Biochemist: We begin with an antibody Fv and its target, a bacterial ATPase.

Target: MNNTELSHLILSDHSRIEAAISTGAAWEVWFQVEFLMLLRAAHLGVAREVPYPPPNQALHLDVLARHNVESYAIEVKVESATNAGNKLLAETRKDIEKIAKYTEPVDARWVVSLAYSDVAKHSLRGFTVQNNGHAIYHESGAIGCMIVTV

Starting design: VH: QVQLQQSGPRLVRPSQTLSLTCAISGDSVSNSDAGWSWIRQSPSRGLEWLGRTIYRSSWYDDYAVSVKSRITVNPDTSRNQFTLQLNSVTPEDTALYYCARSNEGPGSKGWYFDYWGQGTLVTVSS VL: QSALTQPASVSGSPGQSITISCTGTSSQRRALESVSWYQQHPDKAPKVLLYELSKRPSGVSSRFSGSKSGNTASLTISGLQAEDQADYHCSSLFLSKGVVFGGGTKLTVL

Here is the predicted structure of the unmutated complex.
Amino acid sequence: MNNTELSHLILSDHSRIEAAISTGAAWEVWFQVEFLMLLRAAHLGVAREVPYPPPNQALHLDVLARHNVESYAIEVKVESATNAGNKLLAETRKDIEKIAKYTEPVDARWVVSLAYSDVAKHSLRGFTVQNNGHAIYHESGAIGCMIVTV
Amino acid sequence: QVQLQQSGPRLVRPSQTLSLTCAISGDSVSNSDAGWSWIRQSPSRGLEWLGRTIYRSSWYDDYAVSVKSRITVNPDTSRNQFTLQLNSVTPEDTALYYCARSNEGPGSKGWYFDYWGQGTLVTVSS
Amino acid sequence: QSALTQPASVSGSPGQSITISCTGTSSQRRALESVSWYQQHPDKAPKVLLYELSKRPSGVSSRFSGSKSGNTASLTISGLQAEDQADYHCSSLFLSKGVVFGGGTKLTVL
Repeated sequence: MNNTELSHLILSDHSRIEAAISTGAAWEVWFQVEFLMLLRAAHLGVAREVPYPPPNQALHLDVLARHNVESYAIEVKVESATNAGNKLLAETRKDIEKIAKYTEPVDARWVVSLAYSDVAKHSLRGFTVQNNGHAIYHESGAIGCMIVTV
Repeated sequence: QVQLQQSGPRLVRPSQTLSLTCAISGDSVSNSDAGWSWIRQSPSRGLEWLGRTIYRSSWYDDYAVSVKSRITVNPDTSRNQFTLQLNSVTPEDTALYYCARSNEGPGSKGWYFDYWGQGTLVTVSS
Repeated sequence: QSALTQPASVSGSPGQSITISCTGTSSQRRALESVSWYQQHPDKAPKVLLYELSKRPSGVSSRFSGSKSGNTASLTISGLQAEDQADYHCSSLFLSKGVVFGGGTKLTVL
């Protein structure tokens, strides 16, 4: 699996993501479960909340995914009431610093950032433009998805 | 030949706004293959990238974390220039300020600054 | 302090080859794949010598070459000349920080 395939997998679910957002509930917690289900439906093995290697064993990786002989370390950040607008990118940059500390051998290190507001989507597009070759950005419906390869 | 010509005040008082201008010749500020940056240099911190604007069907800005709350880089297509605005300055903002073009075309895997302005030494003091 | 570490100074004699190092942290190793190098003479703006680790812009002498090993990028200057006496800066784009410069290296030609 590559980053474009991951982005399309997530965005294939945009209608459910939009519905979850419209409830006004803490959809970010729901999405962490939904994302695992999307990966499993795509025939990936998944483990969640995987401890980082020493000396960072207090940190936990959101998802470790496996497909055939490949493995992918994944951190997920979603736009929420506490991470709204321009704050989403700021929190995403913290996840980039975090996943760089996951030094176990994997085939990819991805930070996934999901936005629904126009301000947040614009900031993710800007990050993608700045980091050509290291980040991709796609939209479906109201949902913007950025994937950063670290 | 691309040339970057800087202008602006050399003395700014604490708490005021530092404003500098970079005039571009031989290229366009809306050239989608180029980013337009401000970089400063001081003895204590060396070279420090502050921020950049770029046109890619829309204007996109990126700023260094250290100044993100205080900085704006503004393009001006009618005058073919871009400006630095740094708010609420302190003596720690005293530095030699450069504008620079970053090469960001399709063949580039990262940024490099191929053209630089002449530099403007800005002193922040009462 | 900087995510890119350079020696404060290096020296060499005319005709020698010298190497200036630029070391990143292990957590930022991908940044070292696109390192650029700048030469700065006194009272002058920096001038790009190398980009994308080892590529030379038009007009830059082939005496300047670049390489990487592990977390360290290196600028090599062969056939050292008096005019090579300057400050040298490495730089790269960090996904979490934007553009970072190393602390700079003063090259003295003896």

How does it sit?

Structural biologist: All structures and binding effects here are computed, not measured. Numbering is sequential along each chain; H: and L: mark the antibody's heavy and light chains, and unprefixed residues are the target's. In CDR-H2, H:Y60 lies along a helix at H122, R125, G126 and V129, while H:R52, H:D62 and H:W111 gather around Q130. In CDR-L3, L:L95 nestles among I96, F127, N131, H134, V148 and V150.

Biochemist: What does L:L95F do?

Structural biologist: Predicted binding is about the same, so leucine stays. Phenylalanine meets the same largely hydrophobic patch and keeps the backbone hydrogen bond to R93, suggesting that either nonpolar side chain fits.

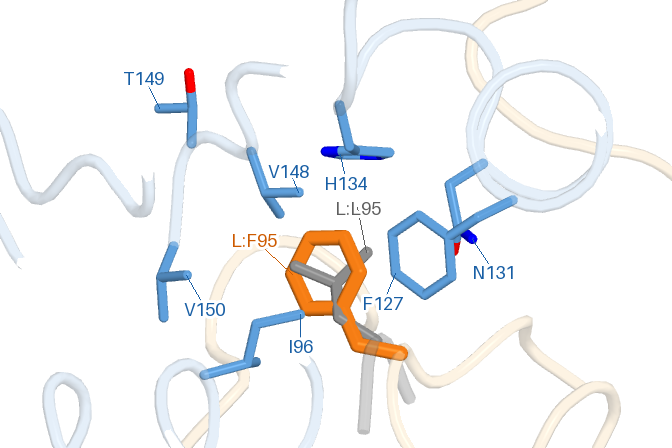
L:L95F, old side chain gray and new orange, with target residues I96, F127, N131, H134, V148, T149 and V150 in blue. Throughout, dashed lines are the polar contacts of just the one model drawn; the text counts only contacts that most of the models share.

Biochemist: And L:L93N, in the same loop?

Structural biologist: It comes out far ahead in the prediction and becomes the best design so far. Leucine rests against Q130 and N131; asparagine hydrogen-bonds to the backbone of N132, and its own backbone bonds to H134. The gain may reflect better seating of the loop against this polar stretch.

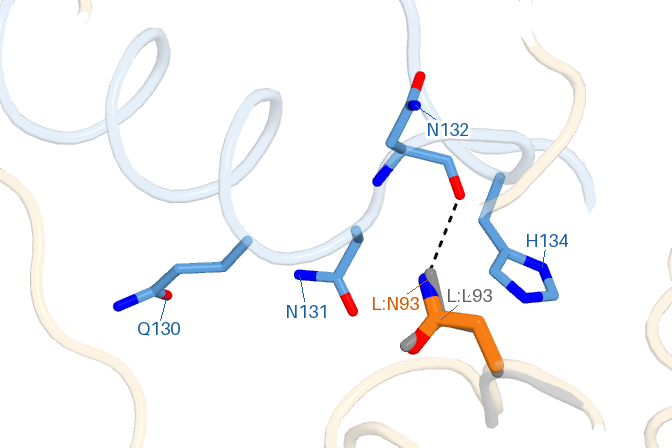
L:L93N with Q130, N131, N132 and H134, the old binder overlaid on the new pose.

Biochemist: What about H:K109Y in CDR-H3?

Structural biologist: That edit is expected to hurt, and lysine stays. Both side chains only graze N132 and G133, so the contacts don't explain the loss.

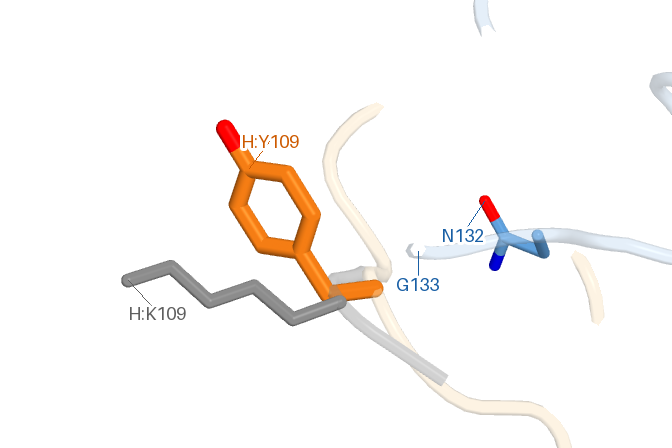
H:K109Y beside N132 and G133.

Biochemist: How does L:Q28Y in CDR-L1 fare?

Structural biologist: This candidate is expected to be a much weaker binder and is dropped. Glutamine brushes H134, whereas tyrosine finds no lasting partner. Elsewhere, L:L95 gains contact with V150, but H:R52 loses its hydrogen bond to the V129 backbone. Perhaps the bulky ring shifts how the antibody sits.

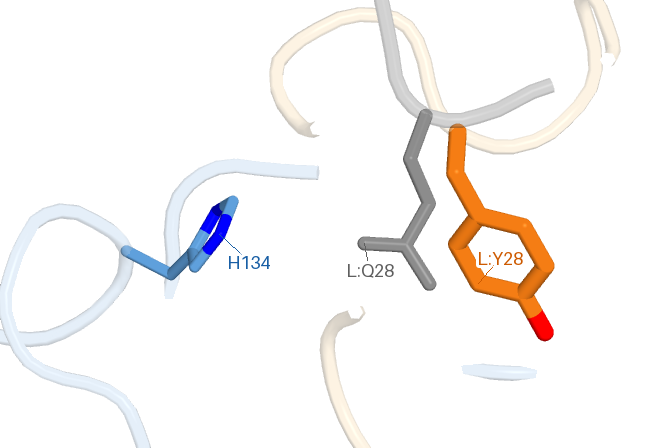
L:Q28Y with H134.

Biochemist: Back in CDR-L3, what about L:S96L?

Structural biologist: It is predicted to strengthen binding and is carried forward. Serine's hydrogen bond to R93 goes, but leucine leans against F127 and retains the backbone hydrogen bond to N131. Covering nonpolar surface probably outweighs the lost polar contact.

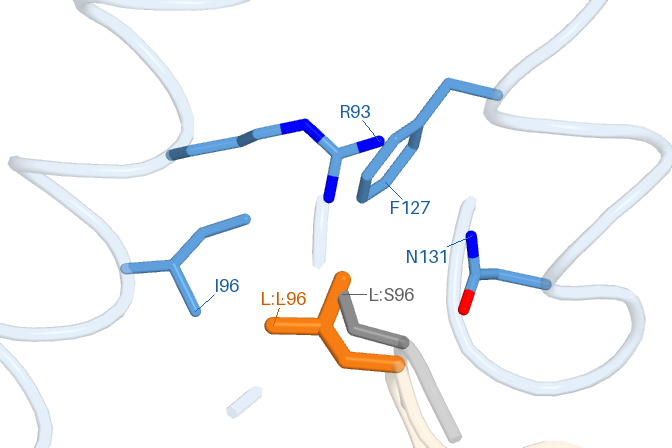
L:S96L with R93, I96, F127 and N131.

Biochemist: What happens with H:Y60E, H:S108R and L:F94V together?

Structural biologist: The candidate comes out far behind in the prediction, and none of its edits is kept. Beforehand, H:Y60 covers H122, G126 and V129, H:S108 in CDR-H3 hydrogen-bonds to N132, and L:F94 in CDR-L3 skims N131 and H134. Afterwards, the antibody cannot be placed reliably. Trading an aromatic ring for a charge could be costly, but no single edit can be blamed.

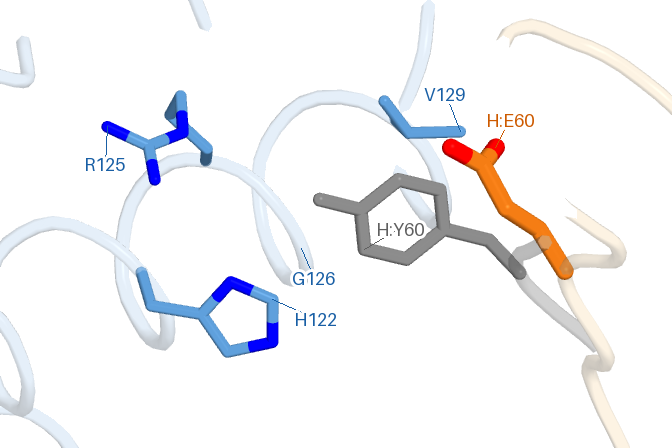
H:Y60E with H122, R125, G126 and V129.

Biochemist: And H:E104S in CDR-H3?

Structural biologist: It is expected to help, and joins the best design so far. Either residue makes only glancing contact with N132, so the effect may be indirect. H:R52 gains a hydrogen bond to Q130, H:I54 meets Q130, and H:Y60 reaches R125. Meanwhile, hydrogen bonds from H:R52 to V129, H:D61 to Q130 and L:N93 to N132 disappear.

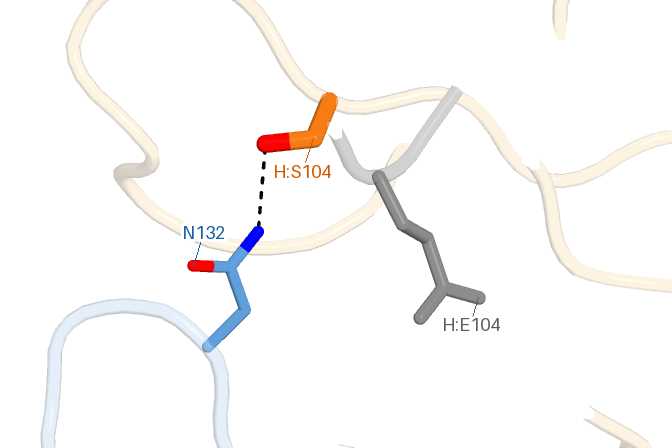
H:E104S near N132, the old binder overlaid on the new pose.

Biochemist: What does L:L96Y do?

Structural biologist: It is predicted to weaken binding greatly, so leucine remains. Leucine now lies against R93, I96 and E97. Tyrosine does too, but loses the backbone hydrogen bond to R93, and L:R30 loses its bond to the T149 backbone. The ring may be too large to sit comfortably against this helix.

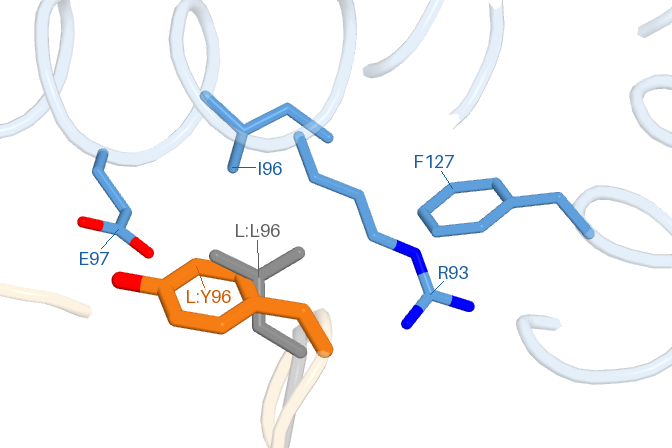
L:L96Y with R93, I96, E97 and F127.

Biochemist: How about H:S108K?

Structural biologist: The prediction is roughly level, and serine stays. Both residues hydrogen-bond to G133 backbone to backbone, which may explain why the swap matters little. The bonds from L:R30 to T149 and L:L96 to R93 vanish without evident cost.

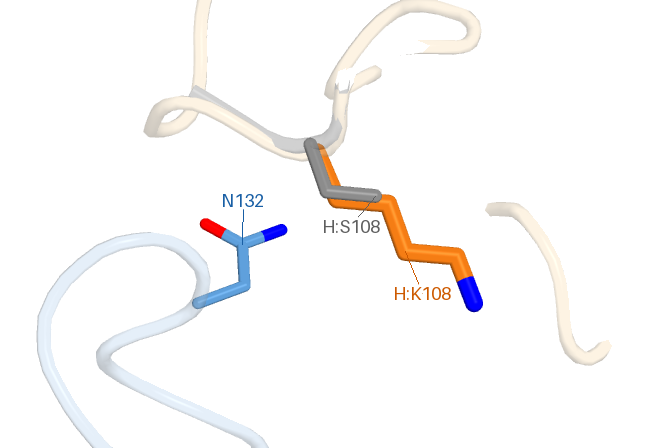
H:S108K beside N132.

Biochemist: And H:S58T in CDR-H2?

Structural biologist: Little change in binding is expected, and the edit is left out. Serine and threonine alike just brush H122, giving the added methyl little to do. L:L96 again loses its backbone bond to R93.

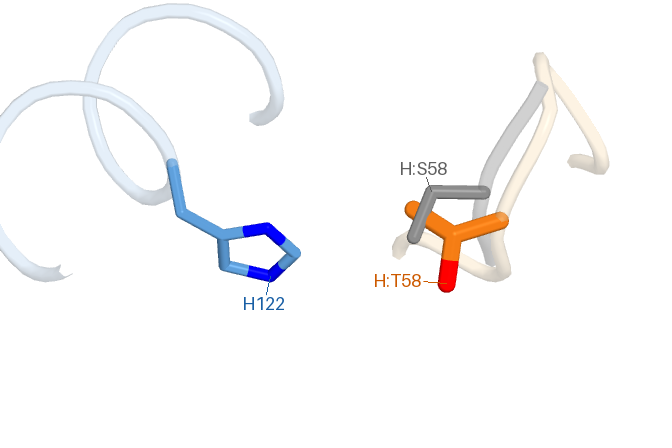
H:S58T beside H122.

Biochemist: What about combining L:R30K, L:N93L and L:K97L?

Structural biologist: This candidate is expected to be a stronger binder, and all three edits carry forward. In CDR-L1, L:K30 still touches T149 but gives up arginine's contact with V150 and its hydrogen bonds to the G133 and T149 backbones. L:N93 by now only grazes H134, whereas the restored leucine rests against N131 and H134, with a backbone bond to H134. Neither residue at L:97 in CDR-L3 holds a contact. Elsewhere, L:R29 stops leaning on R109, and L:L96 loses its backbone bond to R93.

The preference at L:93 may depend on its surroundings, but the gain cannot be assigned to any one edit.

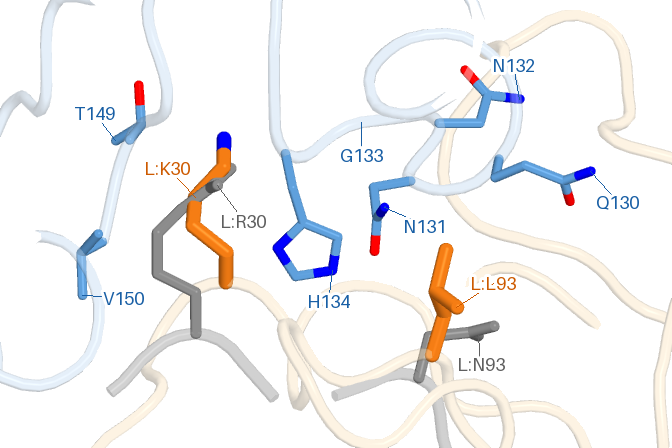
L:R30K and L:N93L with Q130, N131, N132, G133, H134, T149 and V150.

Biochemist: How does L:L96Y fare on this background?

Structural biologist: It comes out far behind in the prediction again and is discarded. Tyrosine keeps leucine's contacts with R93 and I96 and hydrogen-bonds to the R93 backbone, but loses E97. The new bond apparently cannot make up for a poorer fit.

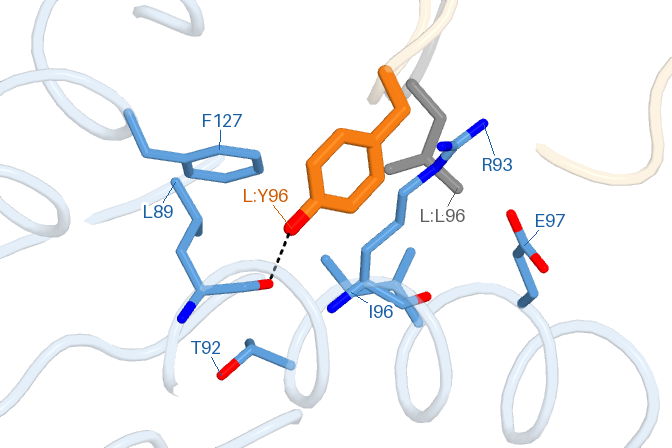
L:L96Y with L89, T92, R93, I96, E97 and F127.

Biochemist: What does H:Y60N do?

Structural biologist: It is expected to hurt badly, so tyrosine stays. Tyrosine spreads over H122, R125 and G126, with a backbone hydrogen bond to Q130. Asparagine scarcely reaches G126, and H:I54 also loses touch with Q130. A short polar side chain seems unable to replace the ring's broad surface.

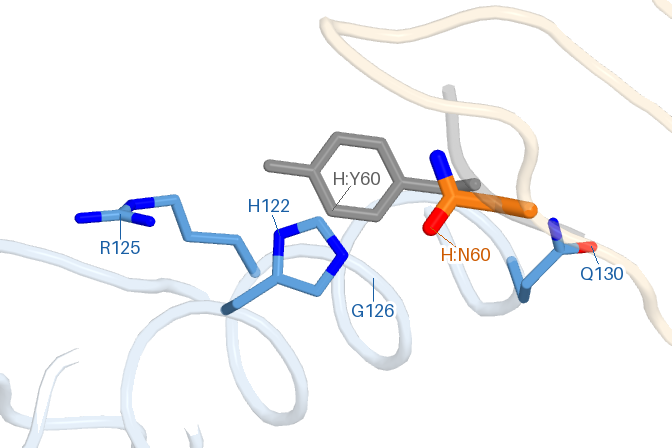
H:Y60N with H122, R125, G126 and Q130.

Biochemist: And H:R52H, also in CDR-H2?

Structural biologist: Predicted binding hardly moves, and arginine is retained. It hydrogen-bonds to both the backbone and side chain of Q130, which histidine merely skims. H:I54's contact and H:Y60's backbone bond with Q130 also go, but H:D61 gains a backbone bond there, possibly compensating.

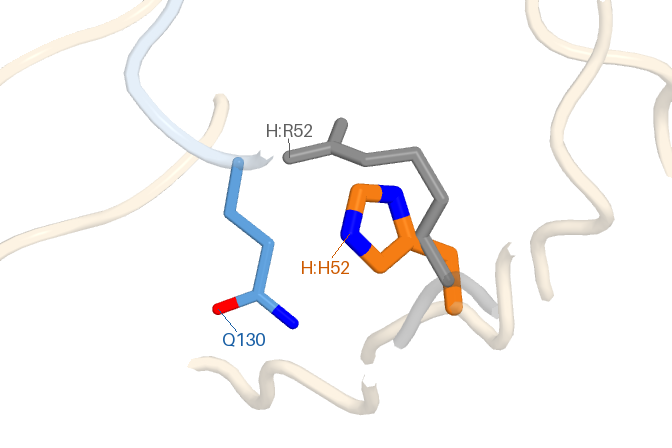
H:R52H beside Q130.

Biochemist: Which design is best overall?

Structural biologist: The one carrying H:E104S, L:R30K, L:S96L and L:K97L, with L:93 back at leucine. It comes out far ahead of the start in the prediction, and its interface is modelled with confidence.

Final design: VH: QVQLQQSGPRLVRPSQTLSLTCAISGDSVSNSDAGWSWIRQSPSRGLEWLGRTIYRSSWYDDYAVSVKSRITVNPDTSRNQFTLQLNSVTPEDTALYYCARSNSGPGSKGWYFDYWGQGTLVTVSS VL: QSALTQPASVSGSPGQSITISCTGTSSQRKALESVSWYQQHPDKAPKVLLYELSKRPSGVSSRFSGSKSGNTASLTISGLQAEDQADYHCSSLFLLLGVVFGGGTKLTVL

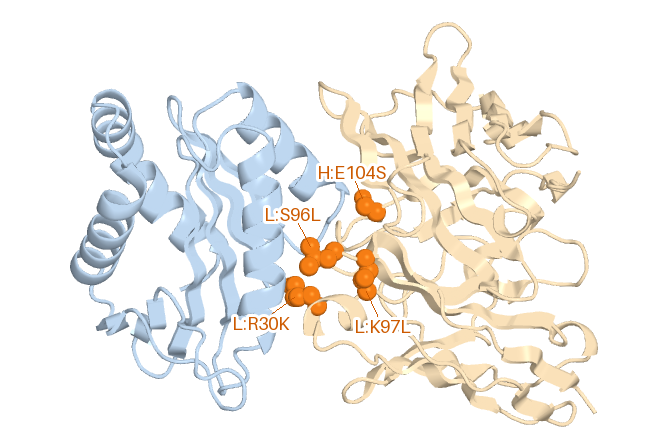
The whole final complex, target pale blue and binder pale orange, with side chains that differ from the start as orange spheres.

Biochemist: So what does this target want from a binder?

Structural biologist: The predictions favor a broad aromatic side chain at H:60 along the helix bearing H122 and G126, leucine or phenylalanine at L:95 in the patch around F127 and V148, and leucine at L:96 against R93, I96 and E97. H:R52 and H:W111 hydrogen-bond to Q130, though histidine serves about as well at H:52. The loop from N131 to H134 is met by backbone hydrogen bonds from CDR-H3 and L:93, where asparagine and leucine each appear in improved candidates. Serine is favored over glutamate at H:104.

They disfavor asparagine at H:60 and tyrosine at L:96, as well as tyrosine at L:28 or H:109, even though those two positions lie at the fringe of the interface.